Interviewer: The target is a DUF4242 domain-containing protein.

Target sequence: MPHVLAKLKNVPLETIKAILEKDKAFHASQGMYLEYLWQNADDENEVQFLFKIDNLDKTKALIHKLHTDALVQDLNANLPEMTYLK

Starting nanobody, numbered sequentially along its chain: QVQLVESGGGLVRPGGSLRLSCAASGSIFPILVMGWYRQAPGKQRELVARIDDDGITGYADSVKGRFTISRDNAKNAVYLQMNSLKPEDTAVYYCNAYLAGQLFAQYWGQGTQVTVSS

This is the structural model for those sequences.
Amino acid sequence: MPHVLAKLKNVPLETIKAILEKDKAFHASQGMYLEYLWQNADDENEVQFLFKIDNLDKTKALIHKLHTDALVQDLNANLPEMTYLK
Amino acid sequence: QVQLVESGGGLVRPGGSLRLSCAASGSIFPILVMGWYRQAPGKQRELVARIDDDGITGYADSVKGRFTISRDNAKNAVYLQMNSLKPEDTAVYYCNAYLAGQLFAQYWGQGTQVTVSS
């Protein structure tokens, strides 16, 4: 079952919780389903979260497109690091 | 193309007040969360305050009771009222935003300097 692990720095847990809740329908429409959310025990401003995903290649393409578009918009955009797991 | 523009920074004596403003323009997606971060020389950028589109707020412990964040959804604007300012509040303050459907991309303003000194 494929998954993607996101690591995002420079944000606190409560901000990411809010975004995950508000964008849940969007994630589900793209075949992405949150399973776990963690804060780094040694850095309060690093959050990691795990999505179960329906299709590895589609999710890679989506993330690539949206994050590339964000960097075109703002070279300083803060983006999660994505690790794909199968 | 979203653009965030901050204003309201300046020089102030300890105990003084400032009000920061940030307006977002050009977004075709709803803005889910807006907030303020600050960065002092030699320090990491840290969250100061955030507010979501339902008005739910969060504050860093170091500013609780002194700073108040508010938001005008019609204007896509966020404000930070900073009271009882201390020298340790000296930093560049950055506005930021998270937009719906952007897989956690976070957008920043250019920053406004706040200096608290005698």
């Amino acid at each position: 079952m494929p998954h993607v692990l996101a690591k995002l720095k420079n944000v606190p847990l409560e901000t990411i919780k809010a975004i995950l809740e508000k964008d849940k329908a969007f994630h589900a429409s793209q075949g992405m389903y949150l399973e776990y959310l963690w804060q780094n025990a040694d850095d309060e401003n690093e959050v990691q979260f795990l999505f179960k995903i329906d299709n590895l290649d589609k999710t890679k393409a989506l993330i690539h497109k949206l994050h590339t578009d964000a960097l075109v918009q703002d070279l300083n955009a803060n983006l999660p690091e994505m690790t794909y797991l199968k | 193309q979203v653009q965030l523009v901050e204003s309201g920074g300046g020089l102030v004596r300890p105990g003084g007040s400032l009000r920061l403003s940030c307006a977002a323009s050009g977004s075709i997606f709803p803005i889910l969360v807006m907030g303020w971060y600050r960065q002092a020389p030699g320090k990491q950028r840290e969250l100061v305050a955030r507010i979501d589109d339902d008005g739910i707020t969060g504050y860093a412990d170091s500013v609780k009771g002194r700073f108040t964040i508010s938001r005008d959804n019609a204007k896509n604007a966020v404000y930070l009222q900073m009271n009882s300012l201390k020298p340790e509040d000296t930093a560049v303050y950055y506005c930021n935003a998270y937009l719906a459907g952007q897989l956690f991309a976070q957008y920043w303003g250019q920053g406004t300097q706040v200096t608290v000194s005698s």

Every structure and binding effect discussed here is predicted by computation, not measured.

What happens with F104N and Q106V in the binder's CDR3?

Designer: They give a large predicted loss. F104 sits among the target's I16, I19, L20, H27, F49, F51 and P80, while Q106 only grazes the surface. The variant cannot be placed reliably. A small polar asparagine probably suits that hydrophobic pocket poorly, but the two substitutions cannot be separated. The starting design remains the template, our running best.

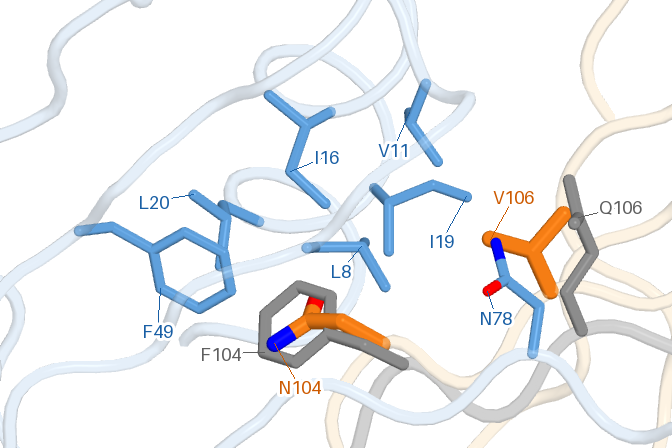
F104N and Q106V near target L8, V11, I19, F49 and N78, with old side chains gray, new ones orange and target residues blue. Only one of the repeated predictions is pictured each time, with dashes for its possible hydrogen bonds; the text counts only contacts that most of the models share.

Interviewer: What about F29S in CDR1 with D53S in CDR2?

Designer: The pair is expected to enhance affinity, and both enter the template. Neither residue at position 29 makes steady contact with the target. D53 forms a salt bridge with target K22, which serine merely brushes, and binder V2 stops packing against target Q73. These contacts do not explain the gain.

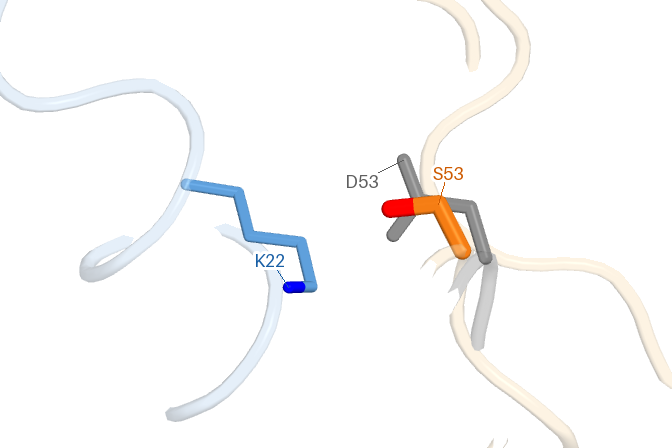
D53S beside target K22.

Interviewer: How does R50K in CDR2 fare?

Designer: It is a predicted loss, so arginine stays. R50 lies against target E14 and T15, whereas lysine keeps only T15. Preserving the positive charge is apparently not enough to reproduce the fit.

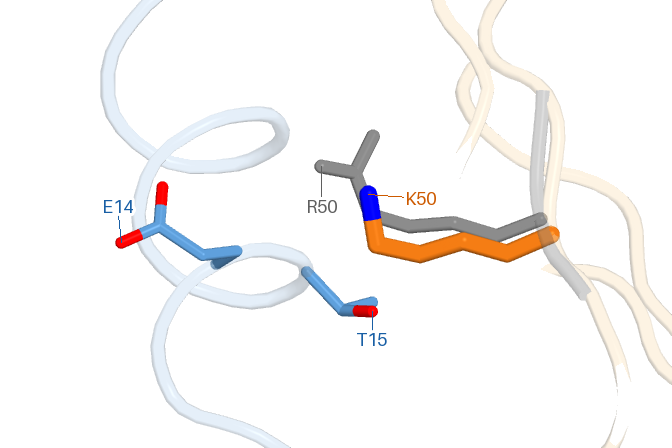
R50K beside target E14 and T15.

Interviewer: And F104L?

Designer: Affinity is expected to fall sharply. Leucine keeps target I16, I19 and F49 and adds L8, but gives up L20, H27, F51 and P80. The neighbouring binder residue, L103, also loses its backbone hydrogen bond to target H67. The pocket seems to need the size and shape of a ring as well as hydrophobicity.

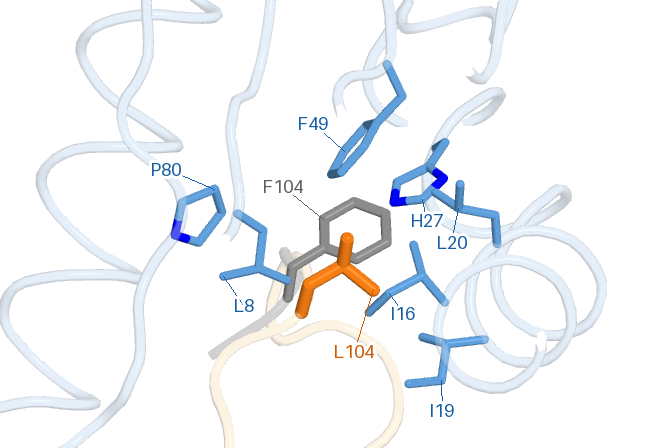
F104L among target L8, I16, I19, L20, H27, F49 and P80.

Interviewer: What do L103P and Y107F do in CDR3?

Designer: Together they bring a large predicted loss. L103 nestles against target F26, M32, L62, I63 and L66, while proline touches only L66 and H67, without the backbone hydrogen bond. F107 retains tyrosine's contacts with target A70, Q73 and D74. That makes proline the likelier cause, although this variant does not isolate it.

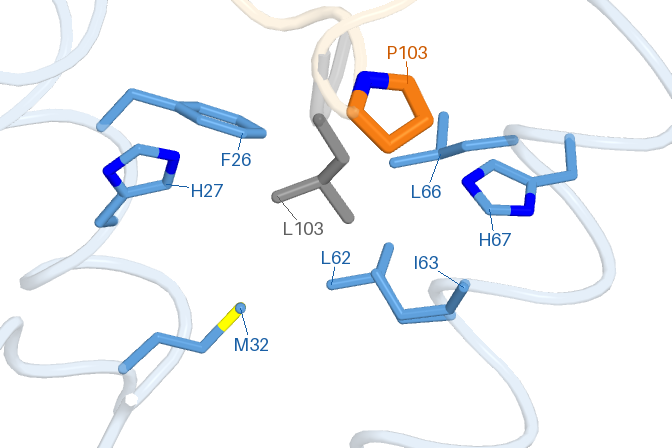
L103P near target F26, M32, L62, I63, L66 and H67.

Interviewer: Back in CDR2, what about D52W?

Designer: It is expected to reduce affinity greatly. D52 rests against target K22 and forms a salt bridge with it. No dependable binding arrangement emerges for tryptophan, perhaps because it removes the complementary charge while adding considerable bulk.

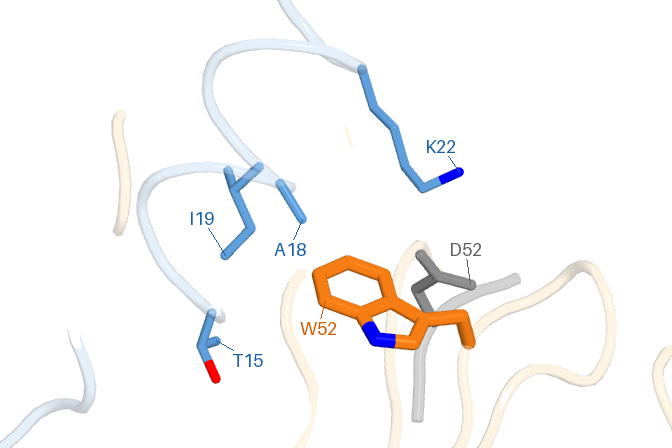
D52W near target T15, A18, I19 and K22.

Interviewer: What follows from G101P in CDR3?

Designer: A large predicted loss. The glycine backbone hydrogen-bonds to target D23, and with proline the binder's placement becomes uncertain. Proline lacks a backbone NH and restricts the loop's shape, and either could disrupt that interaction.

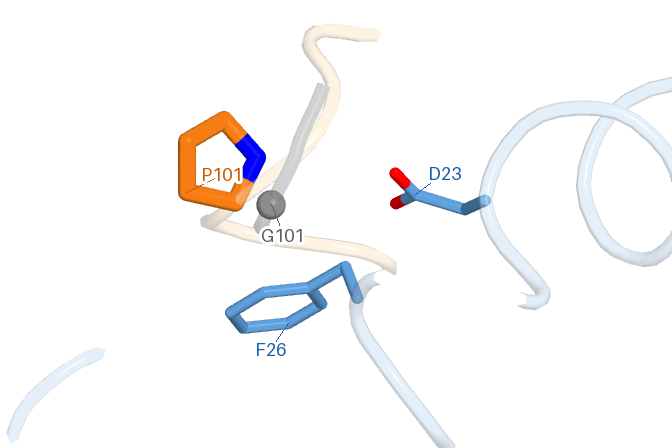
G101P near target D23 and F26, with the variant laid onto the template's pose.

Interviewer: How about Y107D?

Designer: That substitution is expected to reduce affinity. Tyrosine covers target A70, Q73 and D74. Aspartate gives up this packing and puts a negative charge near D74, where repulsion is likely. Binder V2 also loses its backbone hydrogen bond to target Q73.

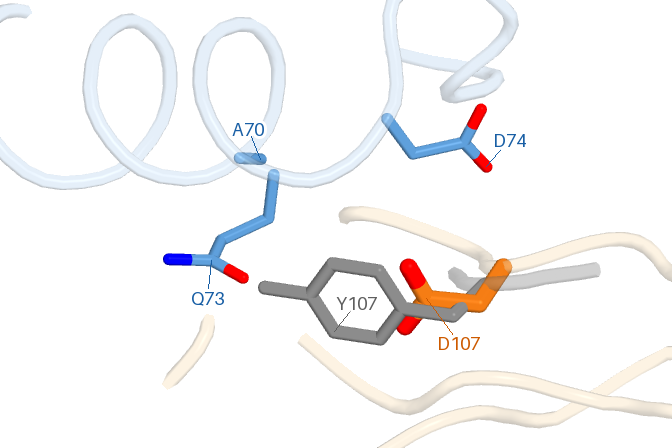
Y107D beside target A70, Q73 and D74.

Interviewer: Suppose CDR3 takes Y98L and G101V together?

Designer: The predicted loss is large. In the template, Y98 leans on target I19 and G101 bonds to target D23, but the variant has no trustworthy pose to compare. Leucine may replace the ring poorly, or branched valine may distort a turn that glycine allows.

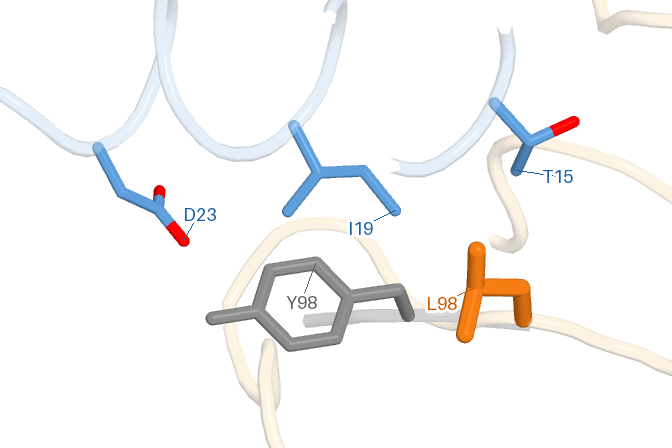
Y98L near target T15, I19 and D23.

Interviewer: And F104Y with Y107N?

Designer: This pair is expected to reduce affinity substantially. It adds a hydroxyl to the ring in the target's hydrophobic pocket and removes the ring covering target A70, Q73 and D74. Either could matter, but the modelled complex is too uncertain to show new contacts.

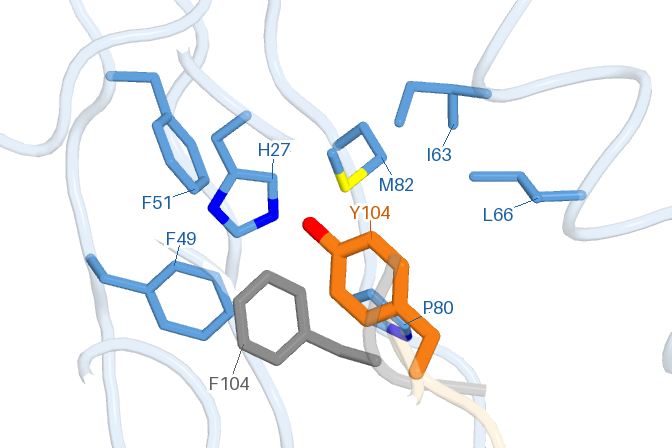
F104Y near target H27, F49, F51, I63, L66, P80 and M82.

Interviewer: What does Q106F do?

Designer: It produces a large predicted gain and joins the template. Glutamine makes a backbone-to-backbone hydrogen bond with target N78. Phenylalanine keeps it and adds packing against target L8, V11, T15 and I19, so the benefit probably comes from covering a mostly nonpolar patch. Elsewhere, binder V33 now meets target T15 and I19, and binder Y37 meets target N10, although some packing at target K22 and D23 disappears.

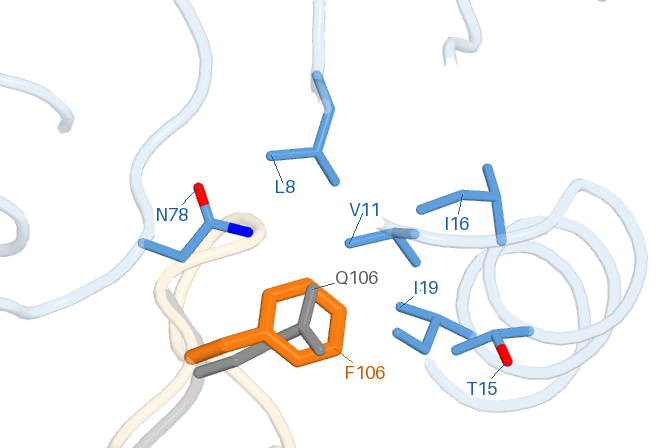
Q106F among target L8, V11, T15, I16, I19 and N78.

Interviewer: On that template, how do R50Y and F104E fare?

Designer: They come out as a large predicted loss. Tyrosine trades arginine's hydrogen bond to target T15 for contact with P12. Glutamate stays in the pocket and hydrogen-bonds to target H27, but loses I19 and F51 and sits near the negatively charged D23. Burying a charge beside a like charge is plausibly costly, though R50Y may contribute too.

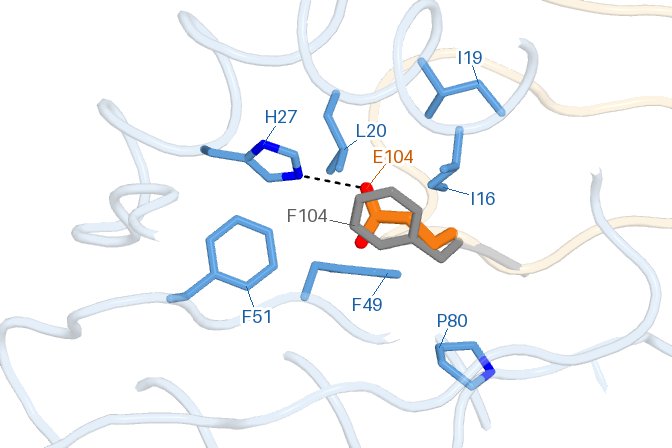
F104E among target I16, I19, L20, H27, F49, F51 and P80.

Interviewer: What about V33I in CDR1, combined with R50K?

Designer: Expected affinity drops steeply. V33 touches target T15 and I19, but isoleucine keeps only I19. Lysine skims target E14 and T15 without arginine's hydrogen bond, and binder R45 loses its backbone bond to target N10. R50K was already unfavorable on an earlier template, so isoleucine's share is unclear.

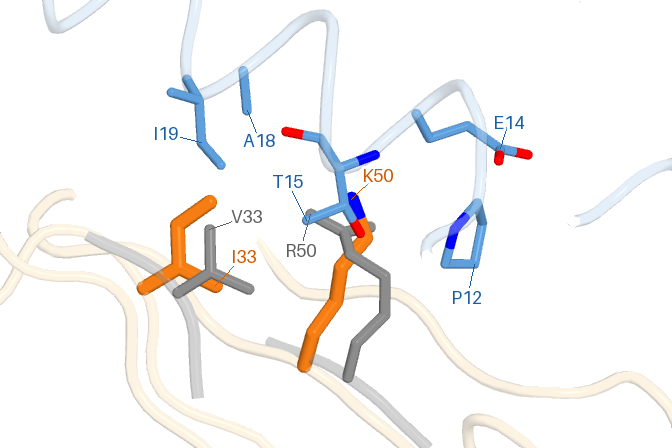
V33I and R50K near target P12, E14, T15, A18 and I19.

Interviewer: And Y98F?

Designer: It carries a large predicted loss. Tyrosine contacts target I19 and, in this template, hydrogen-bonds to D23. Phenylalanine loses that bond and lies against target V11, T15 and I19, while binder F106 loses T15 and I19. The hydroxyl may hold ring 98 in a position that leaves room for its neighbour.

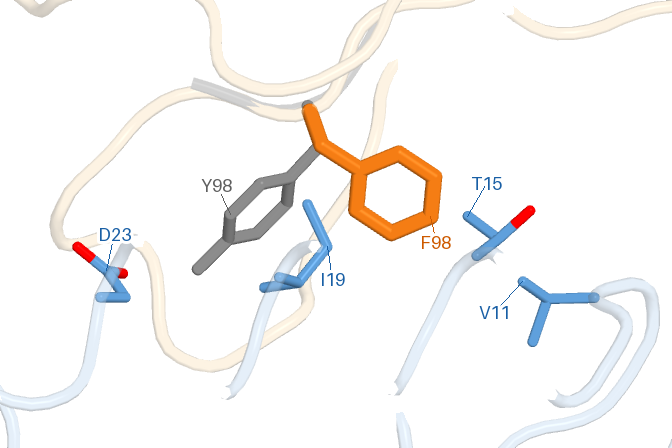
Y98F near target V11, T15, I19 and D23.

Interviewer: What happens with F104Y alone?

Designer: It is expected to reduce affinity. Tyrosine touches the same pocket residues as phenylalanine, so the contacts offer no explanation. One possibility is the cost of stripping water from a hydroxyl that finds no hydrogen-bond partner inside.

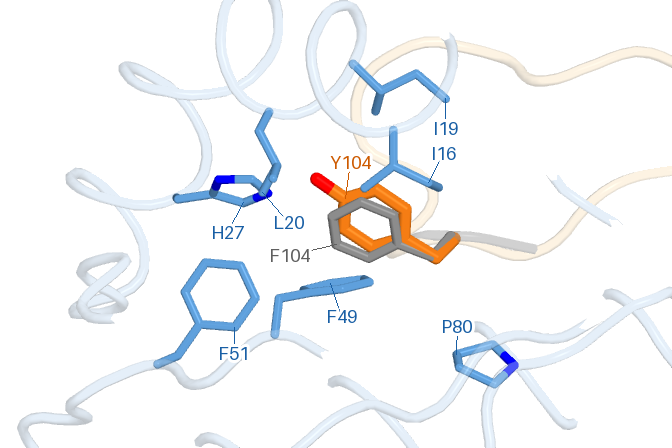
F104Y among target I16, I19, L20, H27, F49, F51 and P80.

Interviewer: How does R50G with Y98I compare?

Designer: It shows a large predicted loss. Glycine gives up the bond to target T15 and makes no lasting contact. Isoleucine still reaches target I19 but cannot replace the bond to D23. Binder framework residues Y37 and R45 also lose contacts with target N10. This agrees with Y98F in suggesting that the hydroxyl matters, though glycine may add to the cost.

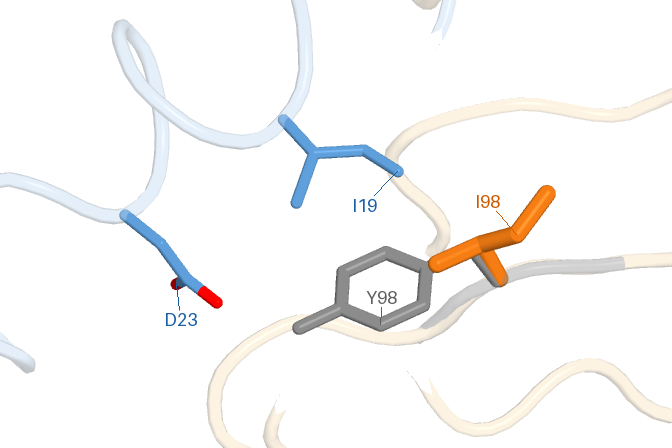
Y98I beside target I19 and D23.

Interviewer: And R50T with A105P in CDR3?

Designer: That is a predicted gain, and both are kept. Threonine exchanges the bond to target T15 for packing against P12. A105 only brushes target H67, A70, N78 and L79, whereas proline settles against A70. Binder Y107 picks up target A77, while binder L103 loses target I63. Proline may stiffen the loop in a useful shape, but neither substitution can be credited alone.

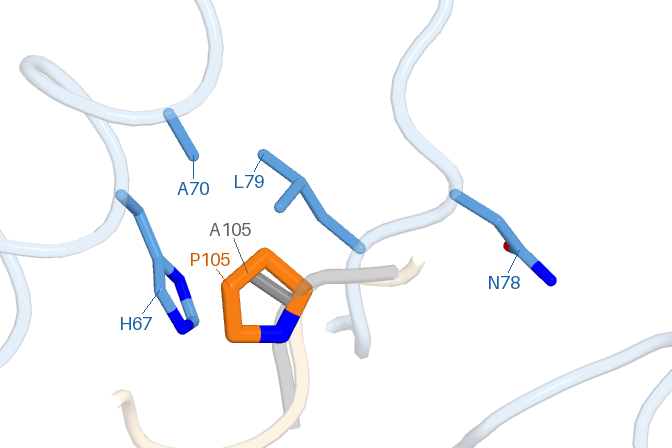
A105P near target H67, A70, N78 and L79.

Interviewer: Which design is best overall?

Designer: The one carrying F29S, R50T, D53S, A105P and Q106F. It shows a large predicted gain over the start, with a confidently modelled interface.

Final sequence: QVQLVESGGGLVRPGGSLRLSCAASGSISPILVMGWYRQAPGKQRELVATIDSDGITGYADSVKGRFTISRDNAKNAVYLQMNSLKPEDTAVYYCNAYLAGQLFPFYWGQGTQVTVSS

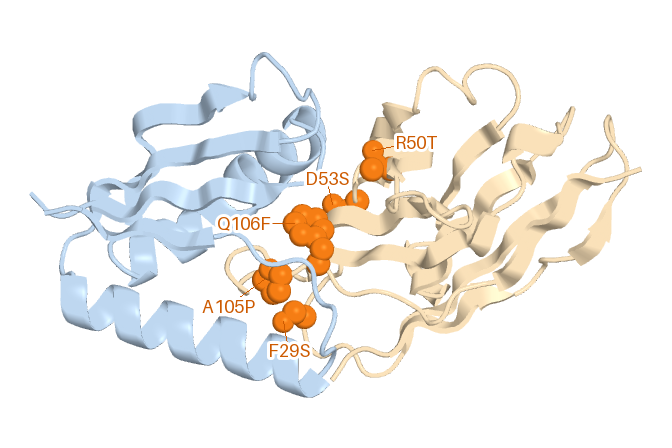
The whole final complex, with the target pale blue, the binder pale orange and side chains that differ from the start as orange spheres.

Interviewer: What does this target want from a binder?

Designer: The predictions favor a largely hydrophobic CDR3. Phenylalanine at 104 fills the pocket around target L20, F49 and F51, and another at 106 covers target L8, V11 and I19. Leucine at 103 fits against target F26 and L66, and tyrosine at 107 lies over target A70 and D74. Target D23 is best served by tyrosine at 98 and the backbone of glycine at 101.

Around that core, they favor keeping valine at 33 and aspartate at 52, and pairing threonine at 50 with proline at 105. They disfavor lysine at 50, tryptophan at 52, proline at 101 and probably 103, a missing hydroxyl at 98, a smaller or more polar residue at 104, and negative charge close to target D23 or D74.